A helical minibinder against a MarR family regulator from Micromonospora

The binder covered a surface of this Micromonospora MarR family transcriptional regulator that ran from a short loop, across neighbouring strands, to the start of a helix. Much of it was nonpolar, with charged side chains around the margin.

Target sequence: MSSRPAEDPDLVAVDEALLRLRRFFRTPAALEHDNRSVDLSTLLVVTAIAAEPAGEASVGQIATALEVAPSTASRLVGRAETCGVVVRLAGRVDARQSLVRLTPDGVALHERARTFRHARLRAATAGFTTEEKHQFARLLTRFAAGAGS

Starting binder, 84 residues: PETFFSAYRSNPRFRRVGDRVWRVARRYFRSSRGRDAAALFNRFADDFFRKHHDRVDSLSDRELDRLADDAEREFRRALRRLLR

Predicted starting complex, target first:
């Protein structure tokens, strides 16, 4: 006879739900640029830069936002440059301090990605009451703040 | 707005001109000269913002279209010089 502590059924349900939700964080096939799928790393670079008010971020800031080493962030910026969605600003000596700016294509990609995610959120919450949506937003935001460190 | 980027995102008239010029630059982003063309676009956009940010909203649609045509022609010339 074996006995082990019962798992908290709410945590089991949350764990399973998170695994099903991982496709929210992958670039869907519907997000294309020049008839090519945009990979997640390019979208994350664009998103990190778009979060800055001037639409510019250093490679160091991008590395921090993506939680990667500066050399990794520099490579991901290079891939995004190849897609035409970002560009490095000239004249920087230290690659880590180089500023990266969204191009018009980068702005458009960011806007399309946000529109697509909001449409999916709208569909996924269509059966929620107004109060349920409010509570879901509050609790998920609090959870994300605790989990994303 | 304090930068070309902020004006581009918030002002449809800036966006209209910026898109005209970017369309020329983006043709090169898959080539070996893509980074050069994009860097030139950045310099051109910053100069355009500096020159025009105060008055672009006061232009008529016809005047704005002429400004966009002139900006596109000027950028094409600069790009040809860069790429030769």

Initially, the binder's first helix lay by the target's Ala54, Gly55 and Val107. Its second helix crossed Thr103, Pro104 and Asp105, and its third rested against the strand residues Val87, Leu89 and Arg101. All structures and binding effects described here were computed, and however credible they seem, none was measured. Each design was compared with the running best, at first the starting binder. Substituted residues always belong to the binder, and their contact partners to the target.

1. The first design carried proline in place of both Arg9, which had hydrogen-bonded to the target's Ala50 backbone and touched Val107, and Arg26, which had formed salt bridges with Asp34 and Asp105. The pair was predicted to destabilize the complex severely, and no reliable binding arrangement emerged. Proline lacks both arginine's charge and a backbone amide hydrogen, so it probably disturbed the helices as well as removing contacts.

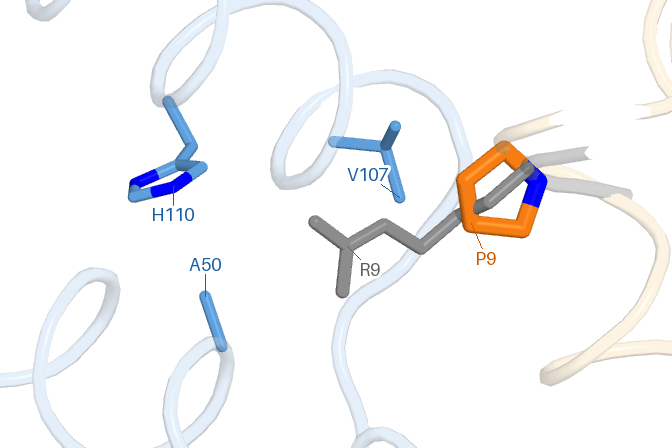
Proline in place of Arg9, laid onto the earlier design's pose near Ala50 and Val107, with the old side chain gray, the new one orange and target residues blue. The close-ups each come from a single predicted structure, whose polar contacts are dashed; the text counts only contacts that most of the models share.

2. Phenylalanine was put in place of Asn42, which had touched the target's Leu89 and Arg101 and hydrogen-bonded to the latter, and tyrosine in place of Phe49, which had no lasting target contact. This was expected to help, and the design became the running best, with both substitutions carried forward. Phe42 lay against the same residues without the hydrogen bond, while Tyr49 stayed off the target. A ring plausibly suited the leucine and the arginine's hydrocarbon stem, though its effect was not isolated. Salt bridges from binder Arg30 to Asp34 and binder Asp46 to Arg101 were lost.

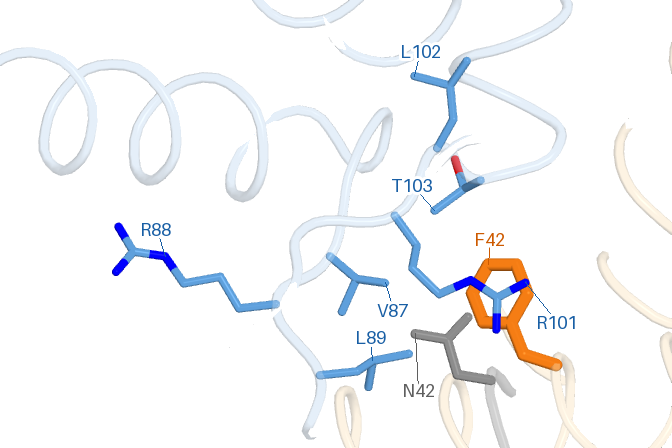
Phenylalanine in place of Asn42, with the target's Val87, Leu89, Arg101 and Thr103.

3. Tyrosine went in place of Phe5, which had nestled among the target's Pro53, Ala54, Gly55, Leu102 and Val107. With it came methionine in place of Arg9, the partner of Ala50 and Val107, and glutamine in place of Arg26, the partner of Asp34 and Asp105. Predicted stability was essentially unchanged, and the running best stood. Tyr5 kept most of the old contacts and hydrogen-bonded to the Ala50 backbone, Met9 touched Val107, and Gln26 hydrogen-bonded to Asp105. Each apparently preserved enough of its predecessor's role.

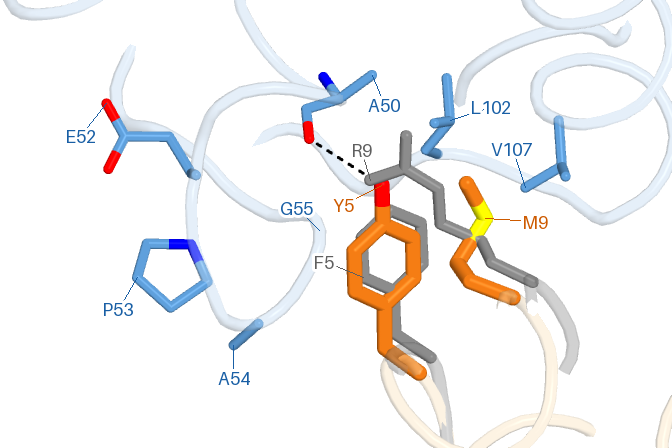
Tyrosine in place of Phe5 and methionine in place of Arg9, with the target's Ala50, Ala54, Leu102 and Val107.

4. This design had leucine in place of Phe5, the ring beside the target's Pro53–Gly55 loop, and tryptophan in place of Phe42, which had covered Leu89 and Arg101. It was expected to hurt binding greatly. Leu5 reached only Gly55 and Arg101, and Trp42 left Leu89 for Arg101, Leu102 and Thr103. The salt bridges lost in design 2 returned, suggesting that they could not make up for poorer nonpolar fit.

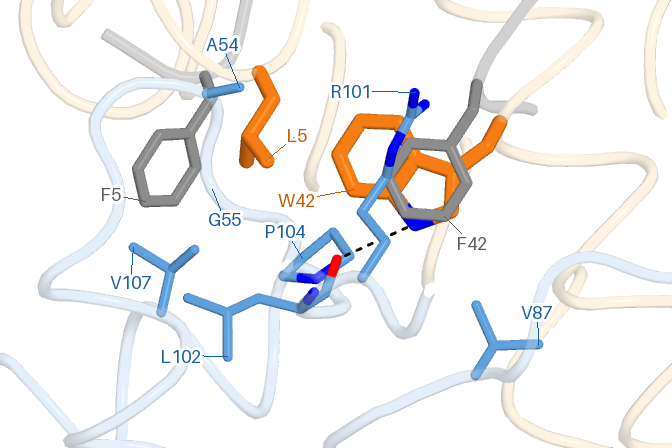
Leucine in place of Phe5 and tryptophan in place of Phe42, with the target's Gly55, Arg101 and Leu102.

5. Lysine was introduced in place of Arg15, which had formed a salt bridge with the target's Glu111, and glutamine in place of Trp22, which had spanned Thr103, Pro104 and Asp105 and hydrogen-bonded to the aspartate. A large destabilization was predicted. Lys15 found no steady partner, although binder Arg9 took up Glu111. Gln22 still touched Pro104 and hydrogen-bonded to Asp105 but lost Thr103, so polar bonding was probably no replacement for the broad indole ring.

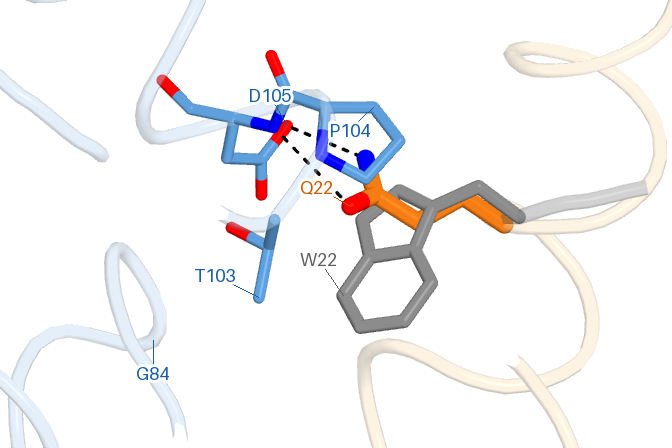
Glutamine in place of Trp22, with the target's Thr103, Pro104 and Asp105.

6. Tyrosine in place of Arg9 was combined with methionine in place of Arg35. The former arginine had contacted the target's Ala50 and Val107, and the latter had paired with Glu81 while lying near the like-charged Arg88. The combination was expected to hurt badly, and the binder could not be placed with confidence. A poorly fitting ring or the lost salt bridge may have been responsible.

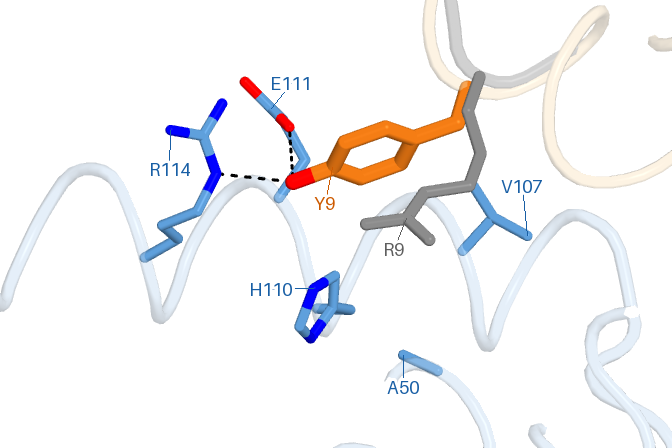
Tyrosine in place of Arg9, with the target's Ala50, Val107 and Glu111.

7. The third helix received tryptophan in place of Arg35, the partner of the target's Glu81, and isoleucine in place of Ala38, which had sat against Val87. These were predicted to destabilize the complex strongly. Trp35 hydrogen-bonded to the Arg88 backbone instead of pairing with Glu81, while Ile38 still touched only Val87 and may have crowded it. Glu111 switched from binder Arg15 to Arg9, and binder Asp46 regained Arg101.

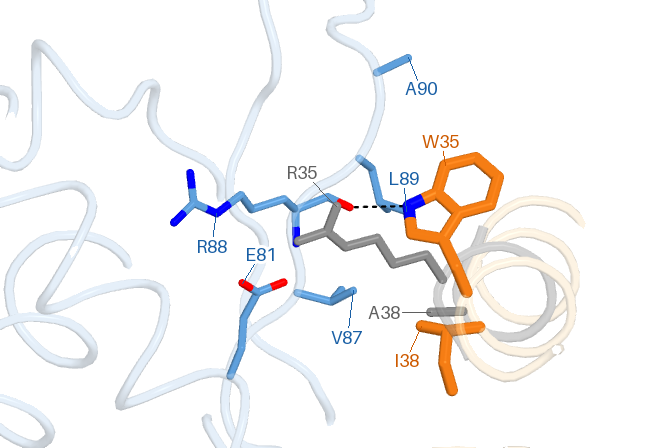
Tryptophan in place of Arg35 and isoleucine in place of Ala38, with the target's Glu81, Val87 and Arg88.

8. Here tyrosine stood in place of Arg15, glutamate in place of Arg26 and valine in place of Phe41. The arginines had paired with the target's Glu111, Asp34 and Asp105, and the phenylalanine had rested on Pro104. The expected harm was large, and the pose was left uncertain. Glu26 would have faced acidic residues with a like charge, and Val41 may have been too short to reach Pro104.

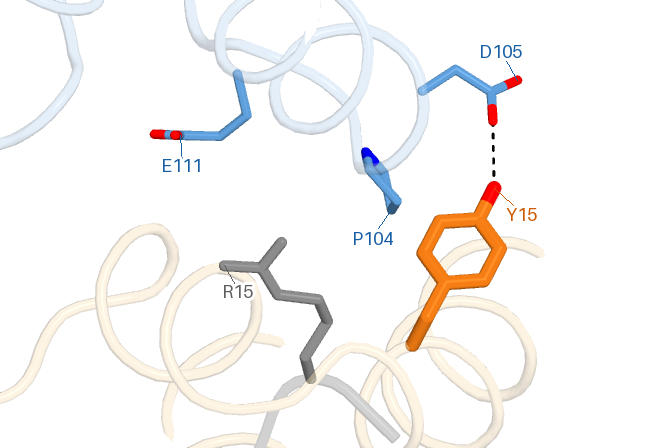
Tyrosine in place of Arg15, with the target's Pro104, Asp105 and Glu111.

9. The first helix took glutamine in place of Phe5, which had bridged the target's loop and Leu102, and lysine in place of Arg9, which had met Ala50 and Val107. Together they were predicted to destabilize the complex. Gln5 retained only Ala54 and Gly55, and Lys9 kept the backbone hydrogen bond but not Val107. Reduced cover of the nonpolar surface was the likely cost.

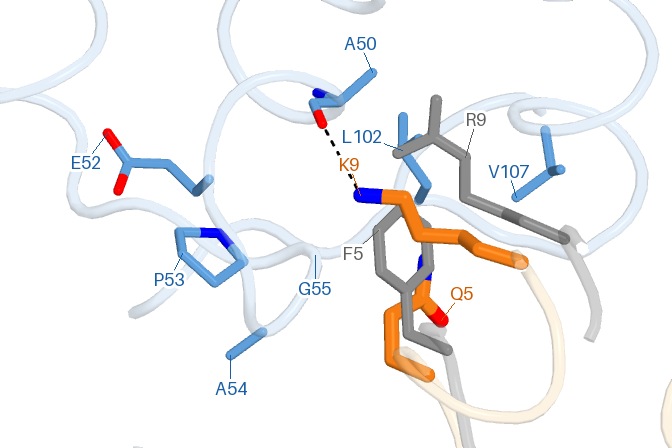
Glutamine in place of Phe5 and lysine in place of Arg9, with the target's Ala50, Ala54, Gly55 and Val107.

10. The same positions, which had shared the target's Val107, next carried lysine in place of Phe5 and glutamate in place of Arg9. This was expected to hurt. Lys5 followed the Pro53–Gly55 loop but missed Leu102 and Val107, and Glu9 merely grazed Val107 and Glu111. Lost nonpolar contact, perhaps with repulsion from Glu111, could explain the result.

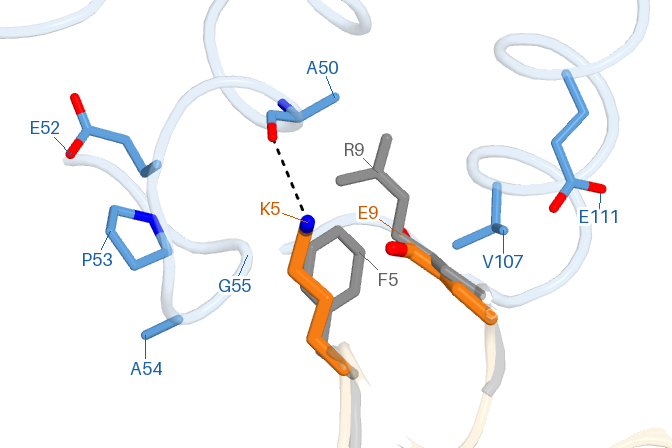
Lysine in place of Phe5 and glutamate in place of Arg9, with the target's Pro53, Ala54, Val107 and Glu111.

11. Isoleucine was set in place of Arg30, a loop residue close to the target's like-charged Arg36, and proline in place of Ala38, the neighbour of Val87. The prediction was a less stable complex. Ile30 only brushed Glu81 and Thr82, while Pro38 kept Val87. Binder Arg15 and Arg35 lost their salt bridges, although Asp46 regained Arg101, possibly because proline distorted the third helix and shifted the binder.

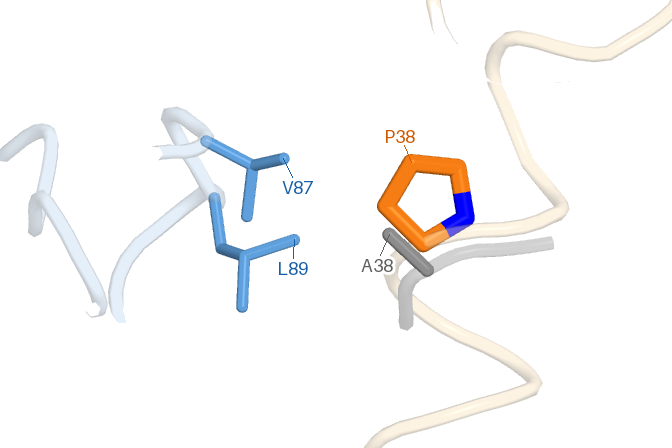
Proline in place of Ala38, with the target's Val87 and Leu89.

12. Alanine in place of Phe5, which had reached from the target's Pro53 to Val107, accompanied aspartate in place of Arg15, which had paired with Glu111. Binding was expected to suffer greatly. Ala5 made only a glancing contact with Arg101, Asp15 had no stable partner, and binder Arg9 lost its hydrogen bond to Ala50. A methyl group presumably could not fill the ring's space, nor could an acid pair with Glu111.

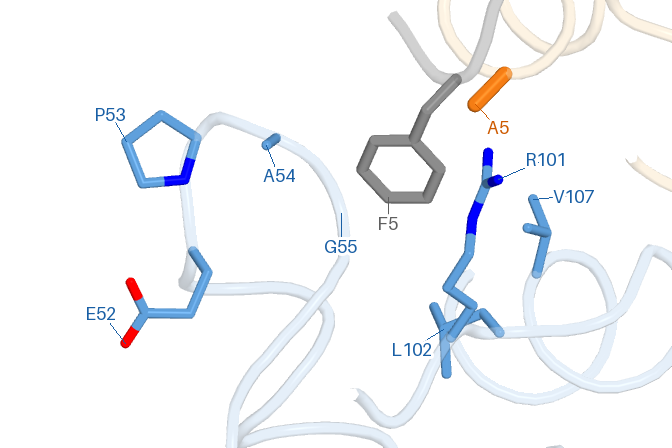
Alanine in place of Phe5, with the target's Ala54, Arg101, Leu102 and Val107.

13. This design placed methionine in place of Phe5 by the target's loop, phenylalanine in place of Trp22 over Thr103–Asp105, and glutamate in place of Asp46, which in the running best had paired with Arg92. It was predicted to destabilize the complex substantially. Met5 held only Ala54 and Val107, Phe22 kept its neighbours but could not hydrogen-bond to Asp105, and Glu46 scarcely reached Arg101. Binder Arg15 also lost Glu111, and Phe42 lost Leu89, suggesting that several losses added up.

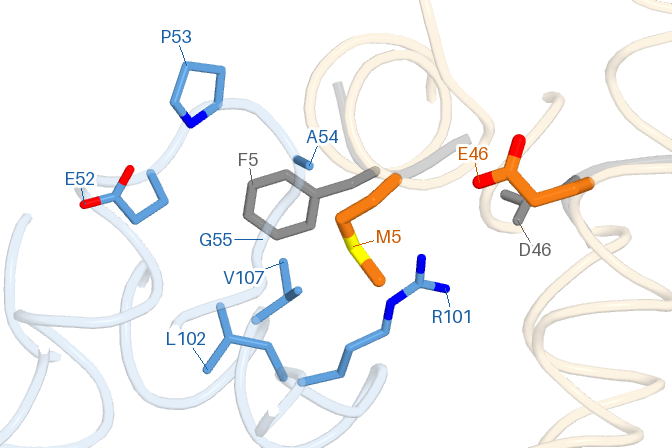
Methionine in place of Phe5 and glutamate in place of Asp46, with the target's Ala54, Arg101 and Val107.

14. Isoleucine was used in place of both Trp22 and Phe41, which had shared the target's Pro104, and aspartate in place of Phe42, which had lain on Leu89 and Arg101. These substitutions were expected to hurt severely, and no dependable pose was found. Removing so much aromatic surface probably outweighed any attraction between Asp42 and Arg101.

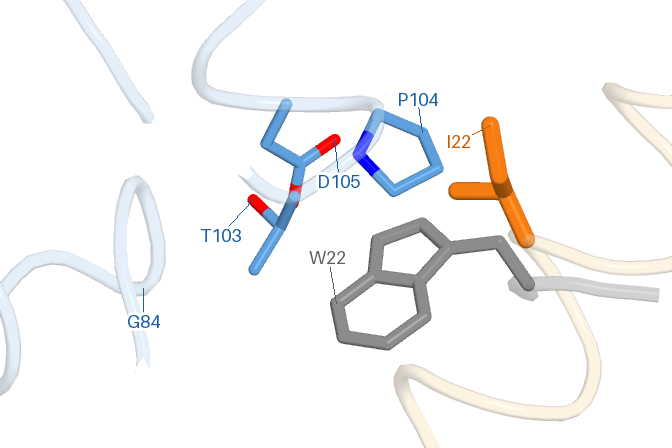
Isoleucine in place of Trp22, laid onto the earlier design's pose by the target's Thr103, Pro104 and Asp105.

15. Glutamine in place of Arg9 was joined by lysine in place of Asp19 and methionine in place of Arg26. Arg9 had contacted the target's Ala50 and Val107, Asp19 had skimmed Pro104, and Arg26 had paired with Asp34 and Asp105. The set was predicted to destabilize the complex. Gln9 and Met26 made only faint contacts, Lys19 made none that lasted, and binder Arg15 lost Glu111. Unlike the glutamine of design 3, Met26 offered Asp105 no hydrogen bond, which may have contributed.

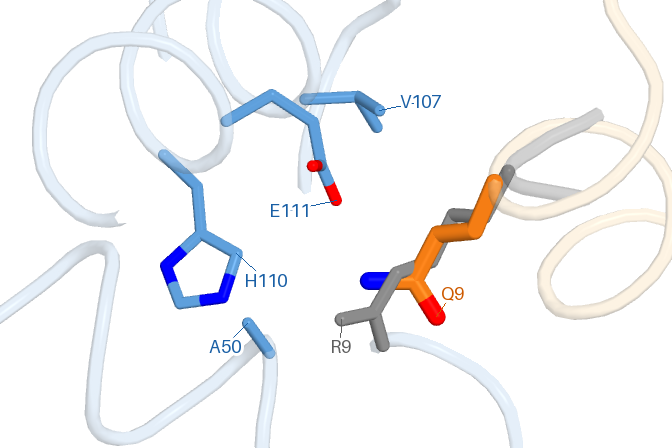
Glutamine in place of Arg9, with the target's Ala50, Val107, His110 and Glu111.

16. Methionine appeared in place of Arg9, the partner of the target's Ala50 and Val107, with leucine in place of Phe29, which had touched Glu81, Thr82 and Gly84, and isoleucine in place of Val56, which had no steady target contact. This was predicted to stabilize the complex, and all three substitutions passed into a new running best. Met9 lay against Val107, which binder Phe5 no longer touched, Leu29 just grazed Gly84, and Ile56 remained off the target. Methionine may have suited the nonpolar valine, but it had also been present in the neutral design 3, and the contacts did not explain the gain.

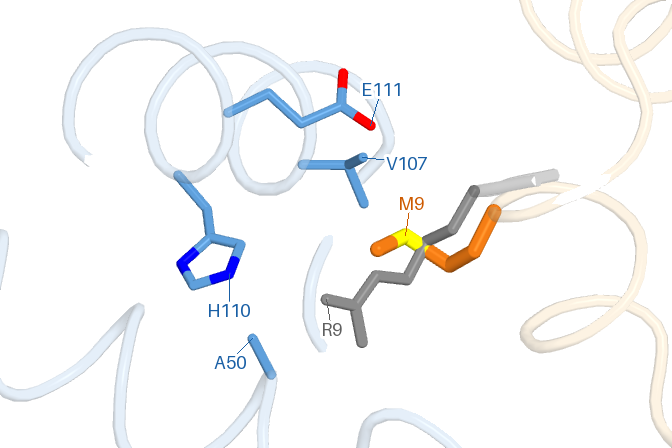
Methionine in place of Arg9, with the target's Ala50, Val107 and Glu111.

17. The new running best was given tyrosine in place of Trp22, isoleucine in place of Arg26 and arginine in place of Phe42. Trp22 had covered the target's Thr103 and Pro104 and, like Arg26, bonded to Asp105, while Phe42 had touched Leu89, Arg101 and Thr103. A large loss of stability was predicted, with no trustworthy pose. Asp105 may have been left unpaired, and Arg42 would have brought positive charge close to Arg101.

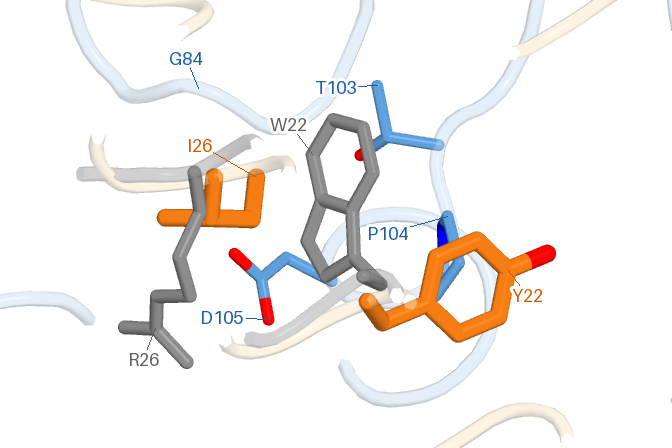
Tyrosine in place of Trp22 and isoleucine in place of Arg26, laid onto the earlier design's pose near the target's Pro104 and Asp105.

18. Phenylalanine in place of Arg26, which had paired with the target's Asp105, was tried with lysine in place of Phe42, which had rested on Leu89, Arg101 and Thr103. The pair was expected to hurt greatly, and the binder's position was unresolved. A nonpolar ring beside an aspartate and a positive charge beside Arg101 were both plausible mismatches.

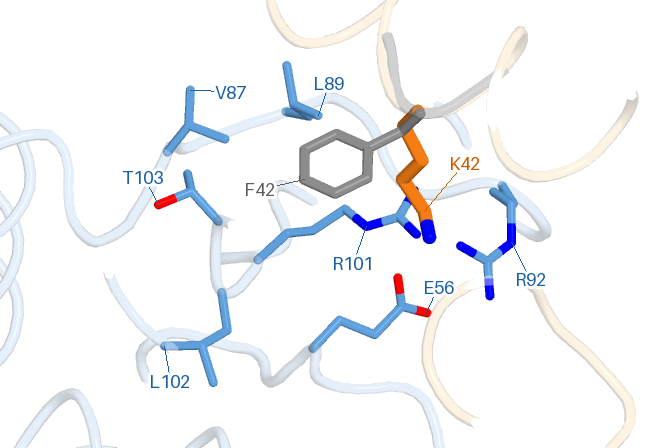
Lysine in place of Phe42, laid onto the earlier design's pose among the target's Leu89, Arg101 and Thr103.

Design 16 was the best overall, differing from the start by Met9, Leu29, Phe42, Tyr49 and Ile56. It was predicted to form a far more stable complex than the starting binder, and its interface was modelled with confidence.

Final binder: PETFFSAYMSNPRFRRVGDRVWRVARRYLRSSRGRDAAALFFRFADDFYRKHHDRIDSLSDRELDRLADDAEREFRRALRRLLR

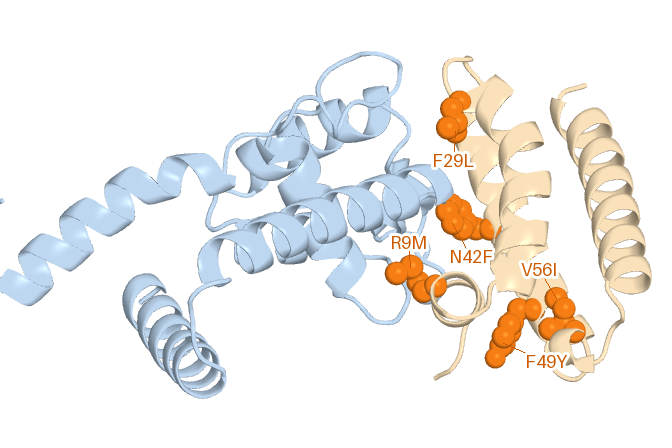
The whole final complex, with the target pale blue, the binder pale orange and side chains that differ from the start as orange spheres.

Because substitutions always came in groups, preferences at single positions remained inferences. The predictions favored an interface carried by aromatic binder residues: phenylalanine, or possibly tyrosine, at position 5 against the target's Pro53–Gly55 loop and Leu102; tryptophan at 22 over Thr103 and Pro104, hydrogen-bonded to Asp105; phenylalanine at 41 on Pro104; and phenylalanine at 42 across Leu89, Arg101 and Thr103. Binder Tyr8, never varied, also covered Pro104 and Val107. Methionine at 9 suited Val107, and a small alanine at 38 suited Val87.

Around these, the predictions favored arginine at binder positions 15, 26 and 35, facing the target's Glu111, Asp105 and Glu81, with glutamine apparently tolerated at 26. They disfavored proline in the contacting helices, nonaromatic residues at 5 and 41, any tested replacement of Trp22, tryptophan or a charged residue at 42, and acidic side chains facing the target's own acids.